The target is a phage tail assembly chaperone protein: MAFRLSKTRTFTATVHVGEESFVATFRALPDAQLSEFDAPGAETQKSFLRRVIAGLDGLLDDQDLPLGFSRELLEDLLDYSDLRVAMLGAYHTGFYRAKAGN

The starting design is a 73-residue minibinder: MEEERRELEEAFEEMRRAAERPPSDSNRPFRQFYRQFESFFEEGDETTREVLRQARESFREVLRAFEEALERA

Backbone model:
Amino acid sequence: MAFRLSKTRTFTATVHVGEESFVATFRALPDAQLSEFDAPGAETQKSFLRRVIAGLDGLLDDQDLPLGFSRELLEDLLDYSDLRVAMLGAYHTGFYRAKAGN
Amino acid sequence: MEEERRELEEAFEEMRRAAERPPSDSNRPFRQFYRQFESFFEEGDETTREVLRQARESFREVLRAFEEALERA
């Protein structure tokens, strides 16, 4: 049995956290799905990011070794409100820039 | 801390004005971002200085990208 990840549209964006950064690959959600995430609060932020993040690159551990993308890694990042804010910002910035670049 | 909060409030006010535009496909993701952040900001007494700085930077970047998209529309 295999799970097929349907990727209609994706884009990449740099997530800036202070003086550091990493790159996220996001799925651009169709407008019909955005209403699922209208409620305020951290759980909605996490649910949105779980839905749209398809990849993370450029992350390092405490010993400067690369961390590969996994859902476990994503869950670890989602526990930090500054990282959630940064990833939300990167999604919306990249969405509009992809649209503007067309 | 007071300067950082004031700058965040200015950026937030700019985003509020943009979000008050009539709903459209071009501003729906921006309005979602604003709404989610409005609640987070209102709980901001427990928000660390680092989170406030990150929020201000993210707000300004999103607003700039949104304005660029409007210019191309």
């Amino acid at each position: 049995m295999a799970f097929r990840l349907s990727k209609t549209r994706t884009f990449t964006a740099t997530v800036h956290v202070g003086e550091e950064s990493f790159v996220a690959t996001f799925r651009a959600l169709p407008d019909a799905q955005l209403s699922e995430f209208d409620a305020p609060g951290a759980e909605t932020q996490k649910s949105f990011l779980r839905r749209v993040i398809a990849g993370l690159d450029g992350l390092l551990d405490d010993q400067d070794l690369p961390l590969g993308f996994s859902r476990e890694l994503l869950e670890d990042l989602l526990d930090y409100s500054d990282l959630r804010v940064a990833m939300l910002g990167a999604y919306h910035t990249g969405f509009y820039r992809a649209k503007a670049g067309n | 801390m007071e300067e950082e909060r004031r700058e965040l409030e200015e950026a937030f006010e700019e985003m509020r004005r943009a979000a008050e535009r009539p709903p459209s496909d071009s501003n729906r993701p921006f309005r979602q971002f604003y709404r989610q952040f409005e609640s987070f900001f209102e709980e901001g007494d427990e928000t660390t200085r680092e989170v406030l700085r990150q929020a201000r930077e993210s707000f300004r970047e999103v607003l700039r990208a949104f304005e660029e998209a409007l210019e191309r529309a």

The site is a mostly helical surface of the target, bordered by loops and a short stretch of strand. It mixes hydrophobic side chains such as L34, V85 and Y96 with acidic ones such as D31 and D82. All structures and binding effects described here come from computer prediction, with no laboratory measurement behind them. The starting design, which the model cannot place on the target with confidence, is the first working design. Each swap changes a binder residue, and each round is compared with the working design.

What does E50K do in the binder's third helix? It is predicted to be harmful. The swap turns a negative charge positive, but neither version docks reliably, so contacts cannot explain the loss. E50 stays.

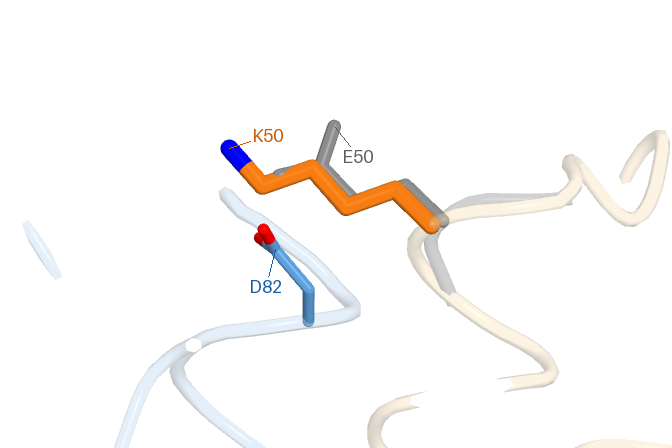
E50K near target D82, with the old side chain in gray, the new one in orange and target residues in blue. Here and below, any dashes link polar atoms that lie close in one sampled model; the discussion ignores those that don't recur across predictions.

How does Q54A+R72A, also in the third helix, fare? The pair is inferior by the score and is dropped. Two long polar side chains shrink to methyl groups and lose their ability to hydrogen bond. With the binder's placement still uncertain, neither swap can be singled out.

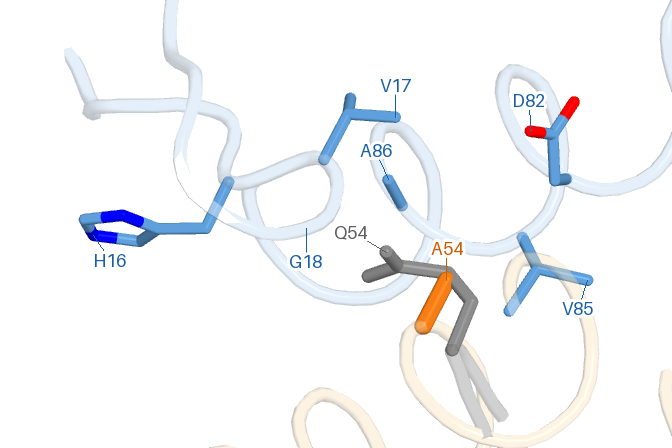
Q54A with target H16, V17, G18, D82, V85 and A86.

What comes of R28Q, near the start of the second helix? It is predicted to be harmless, with about the same result as the working design. R28 has no dependable placement, while the neutral glutamine just grazes target D31 and L34. So light a touch brings no evident gain, and R28 is retained.

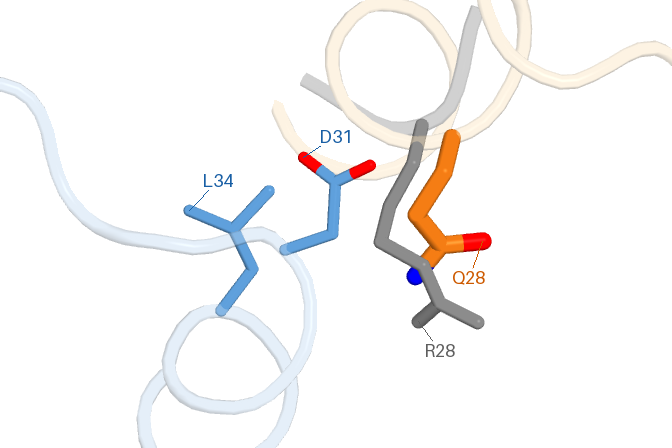
R28Q beside target D31 and L34.

What happens with E4V in the first helix? It is expected to reduce affinity, and E4 stays. No trustworthy complex emerges before or after. Valine branches close to the backbone and suits helices less well than glutamate, so the cost may lie in the binder's own fold.

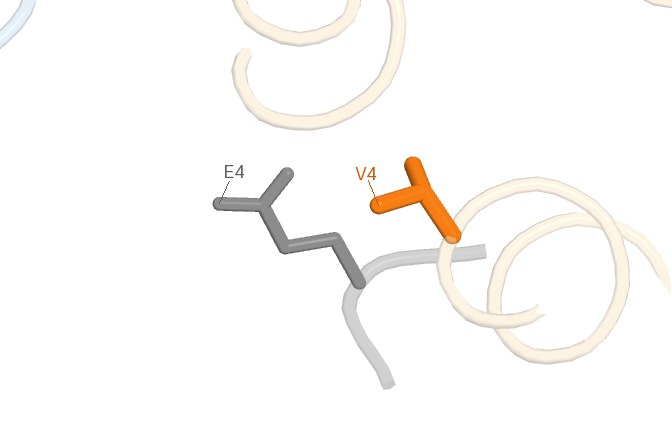
E4V, with no target residue close enough to be drawn.

How does P29G+Q32L play out in the second helix? The score is essentially unchanged, and the pair is not adopted. Glycine frees the backbone that proline restrains, and leucine replaces an amide with hydrocarbon. Docking remains unresolved, and the two swaps could be individually neutral or could cancel.

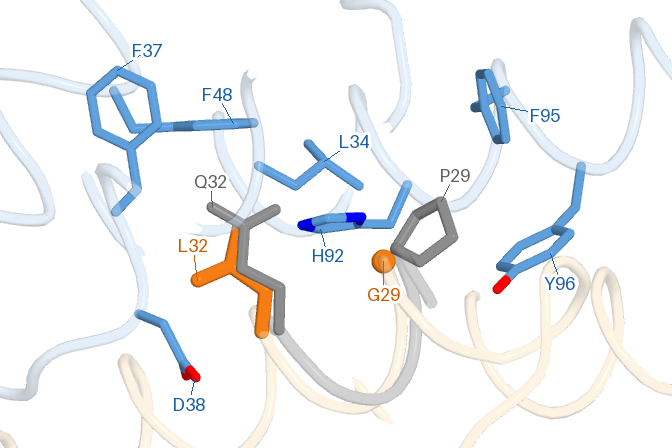
P29G+Q32L with target L34, F37, D38, F48, H92, F95 and Y96.

What is the effect of F30P+A55Y, spanning the second and third helices? It is predicted to be harmful and is set aside. Proline removes an aromatic ring and a backbone hydrogen bond donor, while tyrosine needs much more room than alanine. Either could be responsible, and there are no reliable contacts to decide between them.

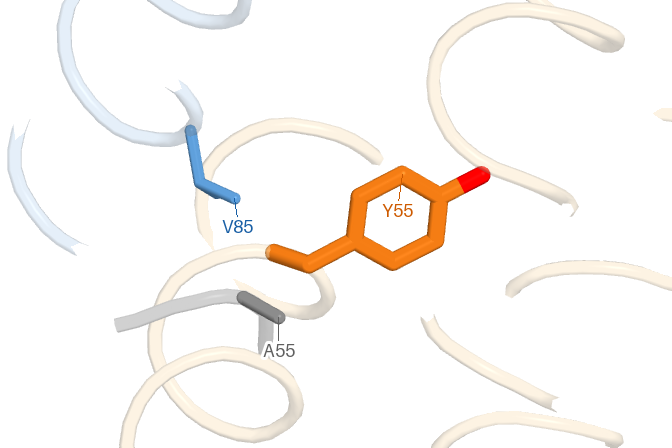
A55Y beside target V85.

Where does Q54E leave the design? It is inferior by the score. Glutamate keeps the shape of glutamine but adds a negative charge and cannot donate a hydrogen bond. Both replacements tried here remove the amide, which suggests that it matters, although neither yields a settled complex. Q54 stays.

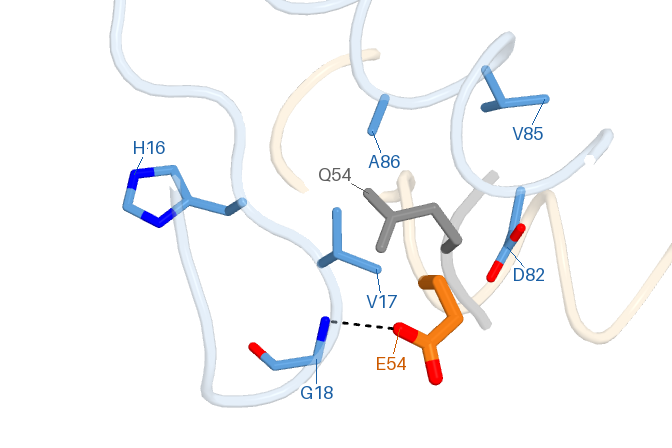
Q54E with target H16, V17, G18, D82, V85 and A86.

What does R53K, one position earlier, do? The swap is predicted to be harmless but brings no gain, so R53 remains. The arginine cannot be placed with confidence, and the lysine makes no lasting contact with the target. Preserving a long, positive side chain plausibly changes little.

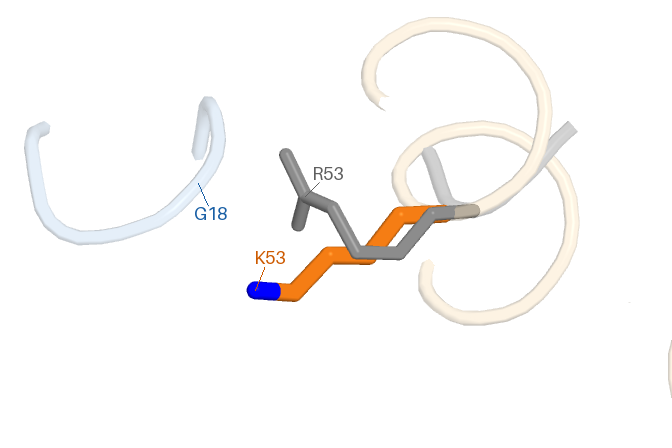
R53K near target G18.

How does F66V fare, farther along the third helix? It is expected to reduce affinity, and F66 is kept. Valine offers less hydrophobic surface and is a poorer helix former. Either might matter, but the model settles on no binding arrangement for either version.

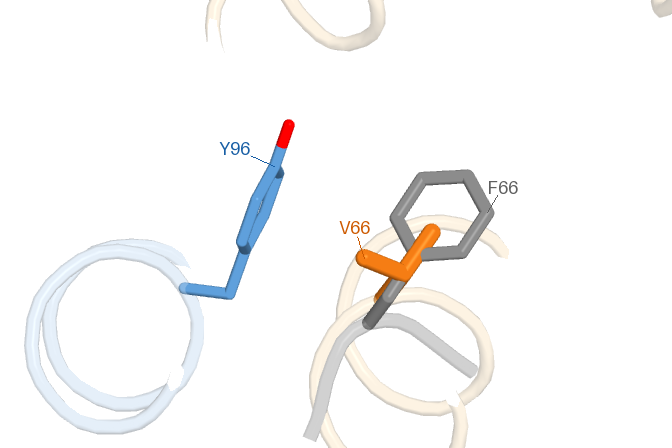
F66V beside target Y96.

What follows from S26W+Q36R? The pair is inferior by the score and is discarded. It puts a large ring in the loop before the second helix and a positive charge within that helix. Docking is uncertain with or without these swaps, so the cause remains open.

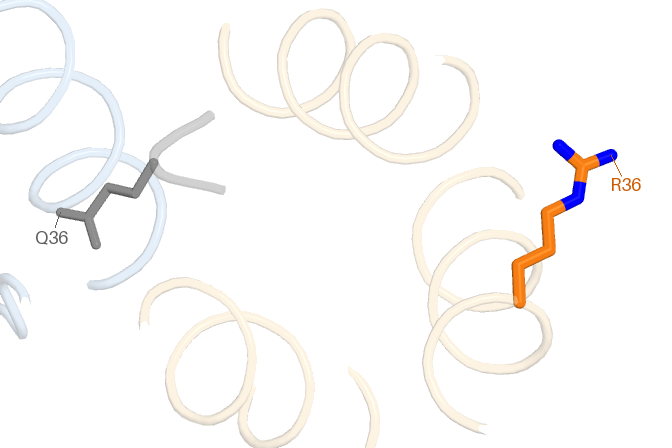
Q36R, with the old binder laid onto the new pose and no target residue close enough to be drawn.

What about R53H+V62Q, both in the third helix? The combination is predicted to be harmful, so the working design is still the starting sequence. Histidine is shorter than arginine and mostly uncharged, and glutamine makes a hydrophobic position polar. No dependable interface shows which change carries the cost.

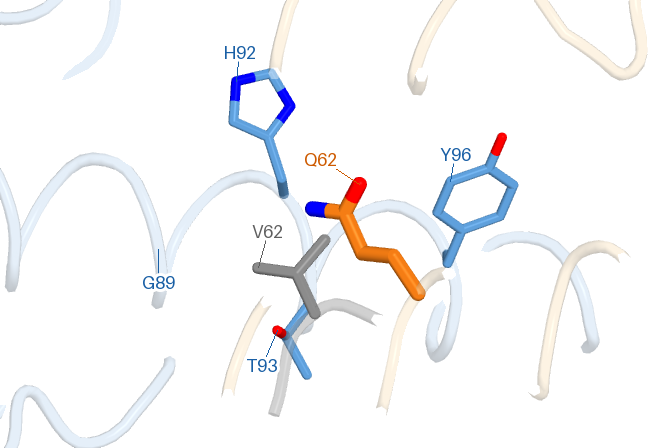
V62Q with target G89, H92, T93 and Y96.

What does F37S do in the second helix? It is expected to enhance affinity and becomes the working design. The serine has no persistent contact with the target, so its own contacts do not explain the gain. The binder now has a definable interface, however, and one inference is that the bulky phenylalanine hinders docking or the packing of the binder's helices.

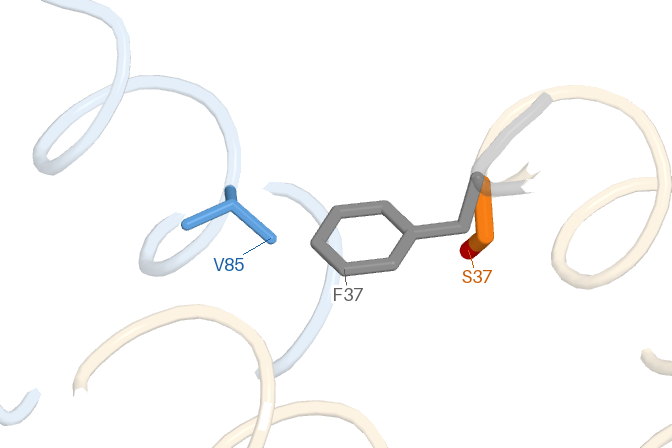
F37S near target V85.

How does S39H, in the same helix, compare? The score stays about level, and S39 is kept. Serine rests against target G41 and hydrogen bonds to target Q45. Histidine lies against both P40 and G41 but gives up that bond, and binder Q32 loses its hydrogen bond to target H92. The extra packing may roughly offset the lost polar contacts.

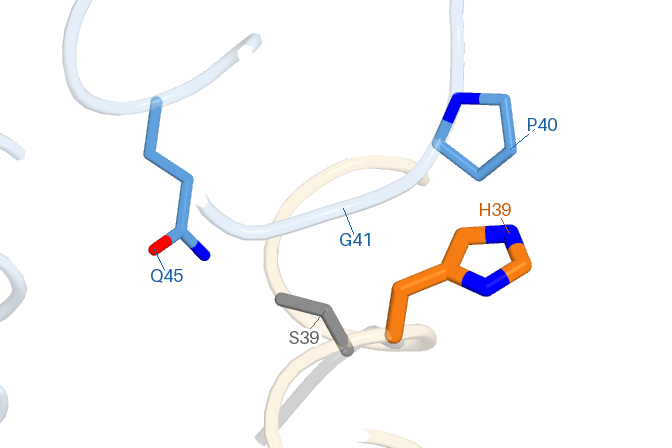
S39H with target P40, G41 and Q45.

What happens with P29H? It is inferior by the score and is not carried forward. The proline nestles against target L34, F95 and Y96, a hydrophobic patch suited to its nonpolar ring. With histidine, the model loses confidence in the binder's placement. In this sequence, proline's fit or rigidity may help hold the arrangement together.

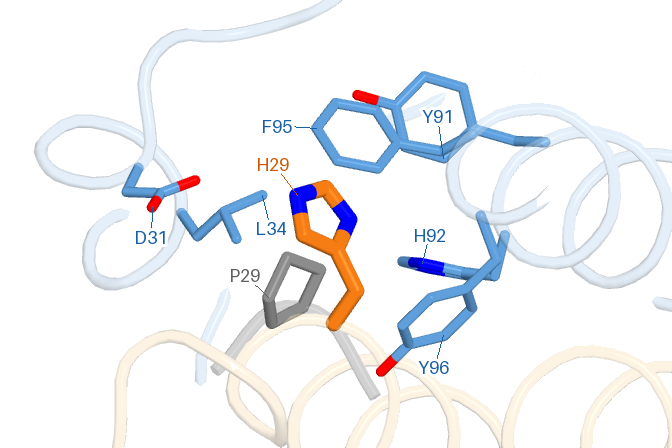
P29H with target D31, L34, Y91, H92, F95 and Y96.

What does N27A+V51T bring to the second and third helices? It is predicted to be harmless, without enough gain to be adopted. Binder position 27 only brushes target Y96 as either residue. V51 sits against target S81 and D82, and threonine preserves that packing while its hydroxyl hydrogen bonds to S81 and the backbone of D82. The new bonds may merely repay the cost of taking a hydroxyl away from water.

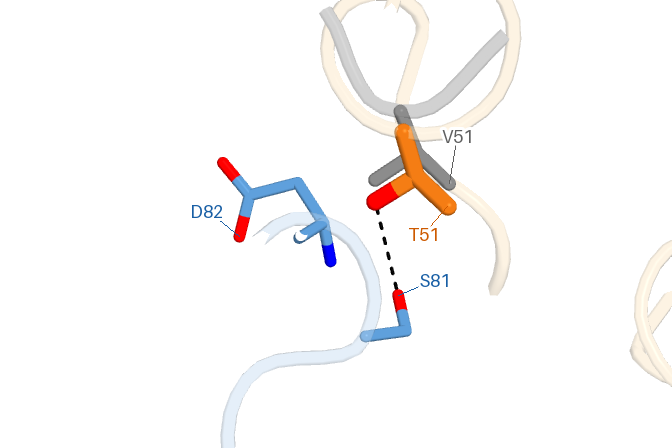
V51T beside target S81 and D82.

How does A69F fare near the end of the third helix? It is predicted to be helpful and joins F37S in the working design. Alanine reaches only target Y96, whereas phenylalanine also covers K99 and A100. A broad ring suits this surface of aromatic and aliphatic carbon, which includes the stem of the lysine. That packing appears to outweigh losses elsewhere: binder R28 stops packing against target D31, and binder Q32 loses its hydrogen bond to target H92.

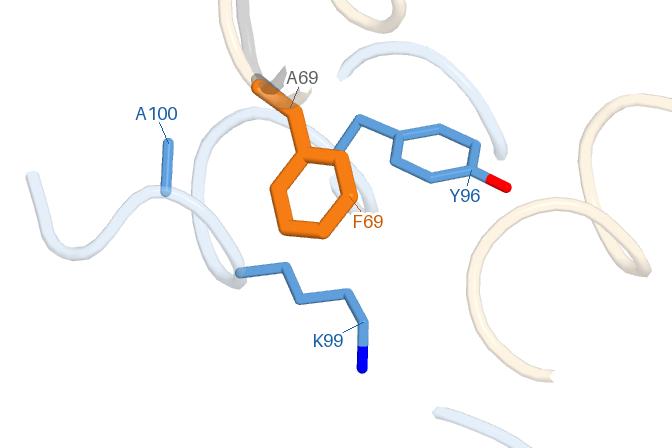
A69F with target Y96, K99 and A100.

What is the result of P29H+A55M? The pair is superior by the score, and both swaps are carried forward. H29 keeps the proline's packing against target L34, F95 and Y96 and its backbone hydrogen bond to H92. It also packs against and hydrogen bonds to target Y91, and bonds to the backbone of target L29. M55 meets target V85 as alanine does, but with a longer, flexible hydrophobic chain.

Nearby contacts shift too. Binder S39 trades its hydrogen bond with target Q45 for one to the backbone of G41, binder F40 gains packing against target R84, and binder V51 loses it against target S81. Since P29H alone is unfavorable in the earlier background, histidine may depend on M55, F69 or both. Neither swap can take the credit by itself.

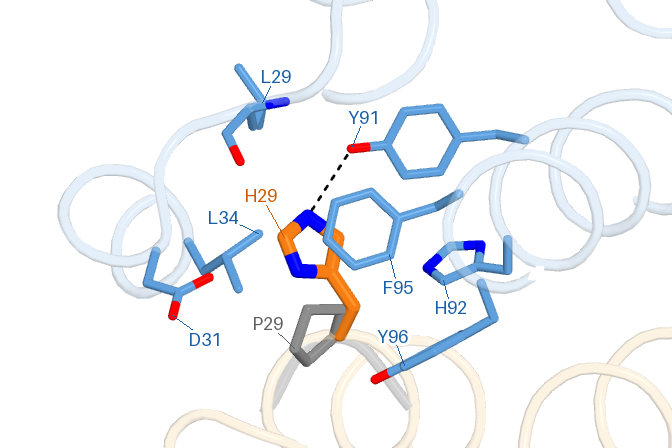
P29H with target L29, D31, L34, Y91, H92, F95 and Y96.

What does Q36L+E57R do across the second and third helices? It is expected to enhance affinity and enters the working design. Binder Q36 only skims target F37, T44 and Q45, while leucine settles against T44 and Q45 and its backbone hydrogen bonds to Q45. E57 has no consistent partner, but arginine lies against target H16 and hydrogen bonds to the backbone of G18, a role that fits its long reach and donor groups. Binder Q32 regains its bond to target H92 while losing one to the backbone of L34, and binder F40 adds packing against target S81. Both swaps offer plausible benefits, but their shares cannot be separated.

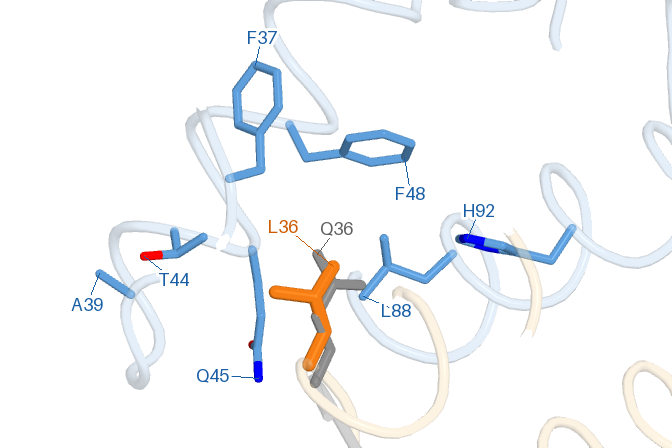
Q36L with target F37, A39, T44, Q45, F48, L88 and H92.

The best design overall carries P29H+Q36L+F37S+A55M+E57R+A69F. It is far superior to the start by the score, and its predicted interface is confident: MEEERRELEEAFEEMRRAAERPPSDSNRHFRQFYRLSESFFEEGDETTREVLRQMRRSFREVLRAFEEFLERA

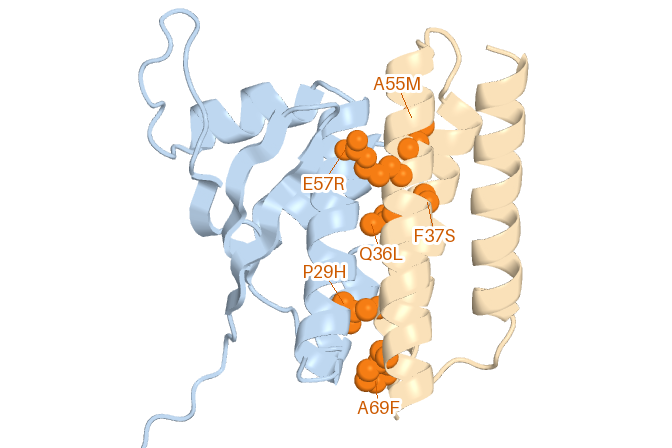
The whole final complex, with the target in pale blue, the binder in pale orange and the side chains that differ from the start as orange spheres.

The predictions favor a binder that lays hydrophobic side chains from its second and third helices along the target surface from V85 to A100. Binder F40, M55 and F59 gather around target V85, while F33 and V62 cover G89 and H92. Binder F30, F66 and F69 meet target Y96, and the gain from F69 is isolated by a single swap. Leucine at binder position 36 suits target T44 and Q45, though it is tested only alongside R57.

Around this core, the modelled complex favors polar side chains with specific partners. Binder R28 and R35 form salt bridges with target D31 and D38, binder Q32 hydrogen bonds to target H92, and binder Q54 and R57 bond to the target backbone around G18. Histidine at binder position 29 combines packing with hydrogen bonding, but is favored only in company with M55 and F69.

The predictions prefer a small serine to phenylalanine at binder position 37, and argue against valine at 4 or 66, lysine at 50 and glutamate at 54, although those comparisons rest on uncertain docking. Extra hydrogen bonds from position 51 bring no evident gain in the pair tried. Binder D25 near target D31 and binder R64 near target R97 leave like charges close together, which may be worth avoiding, though no round tests this.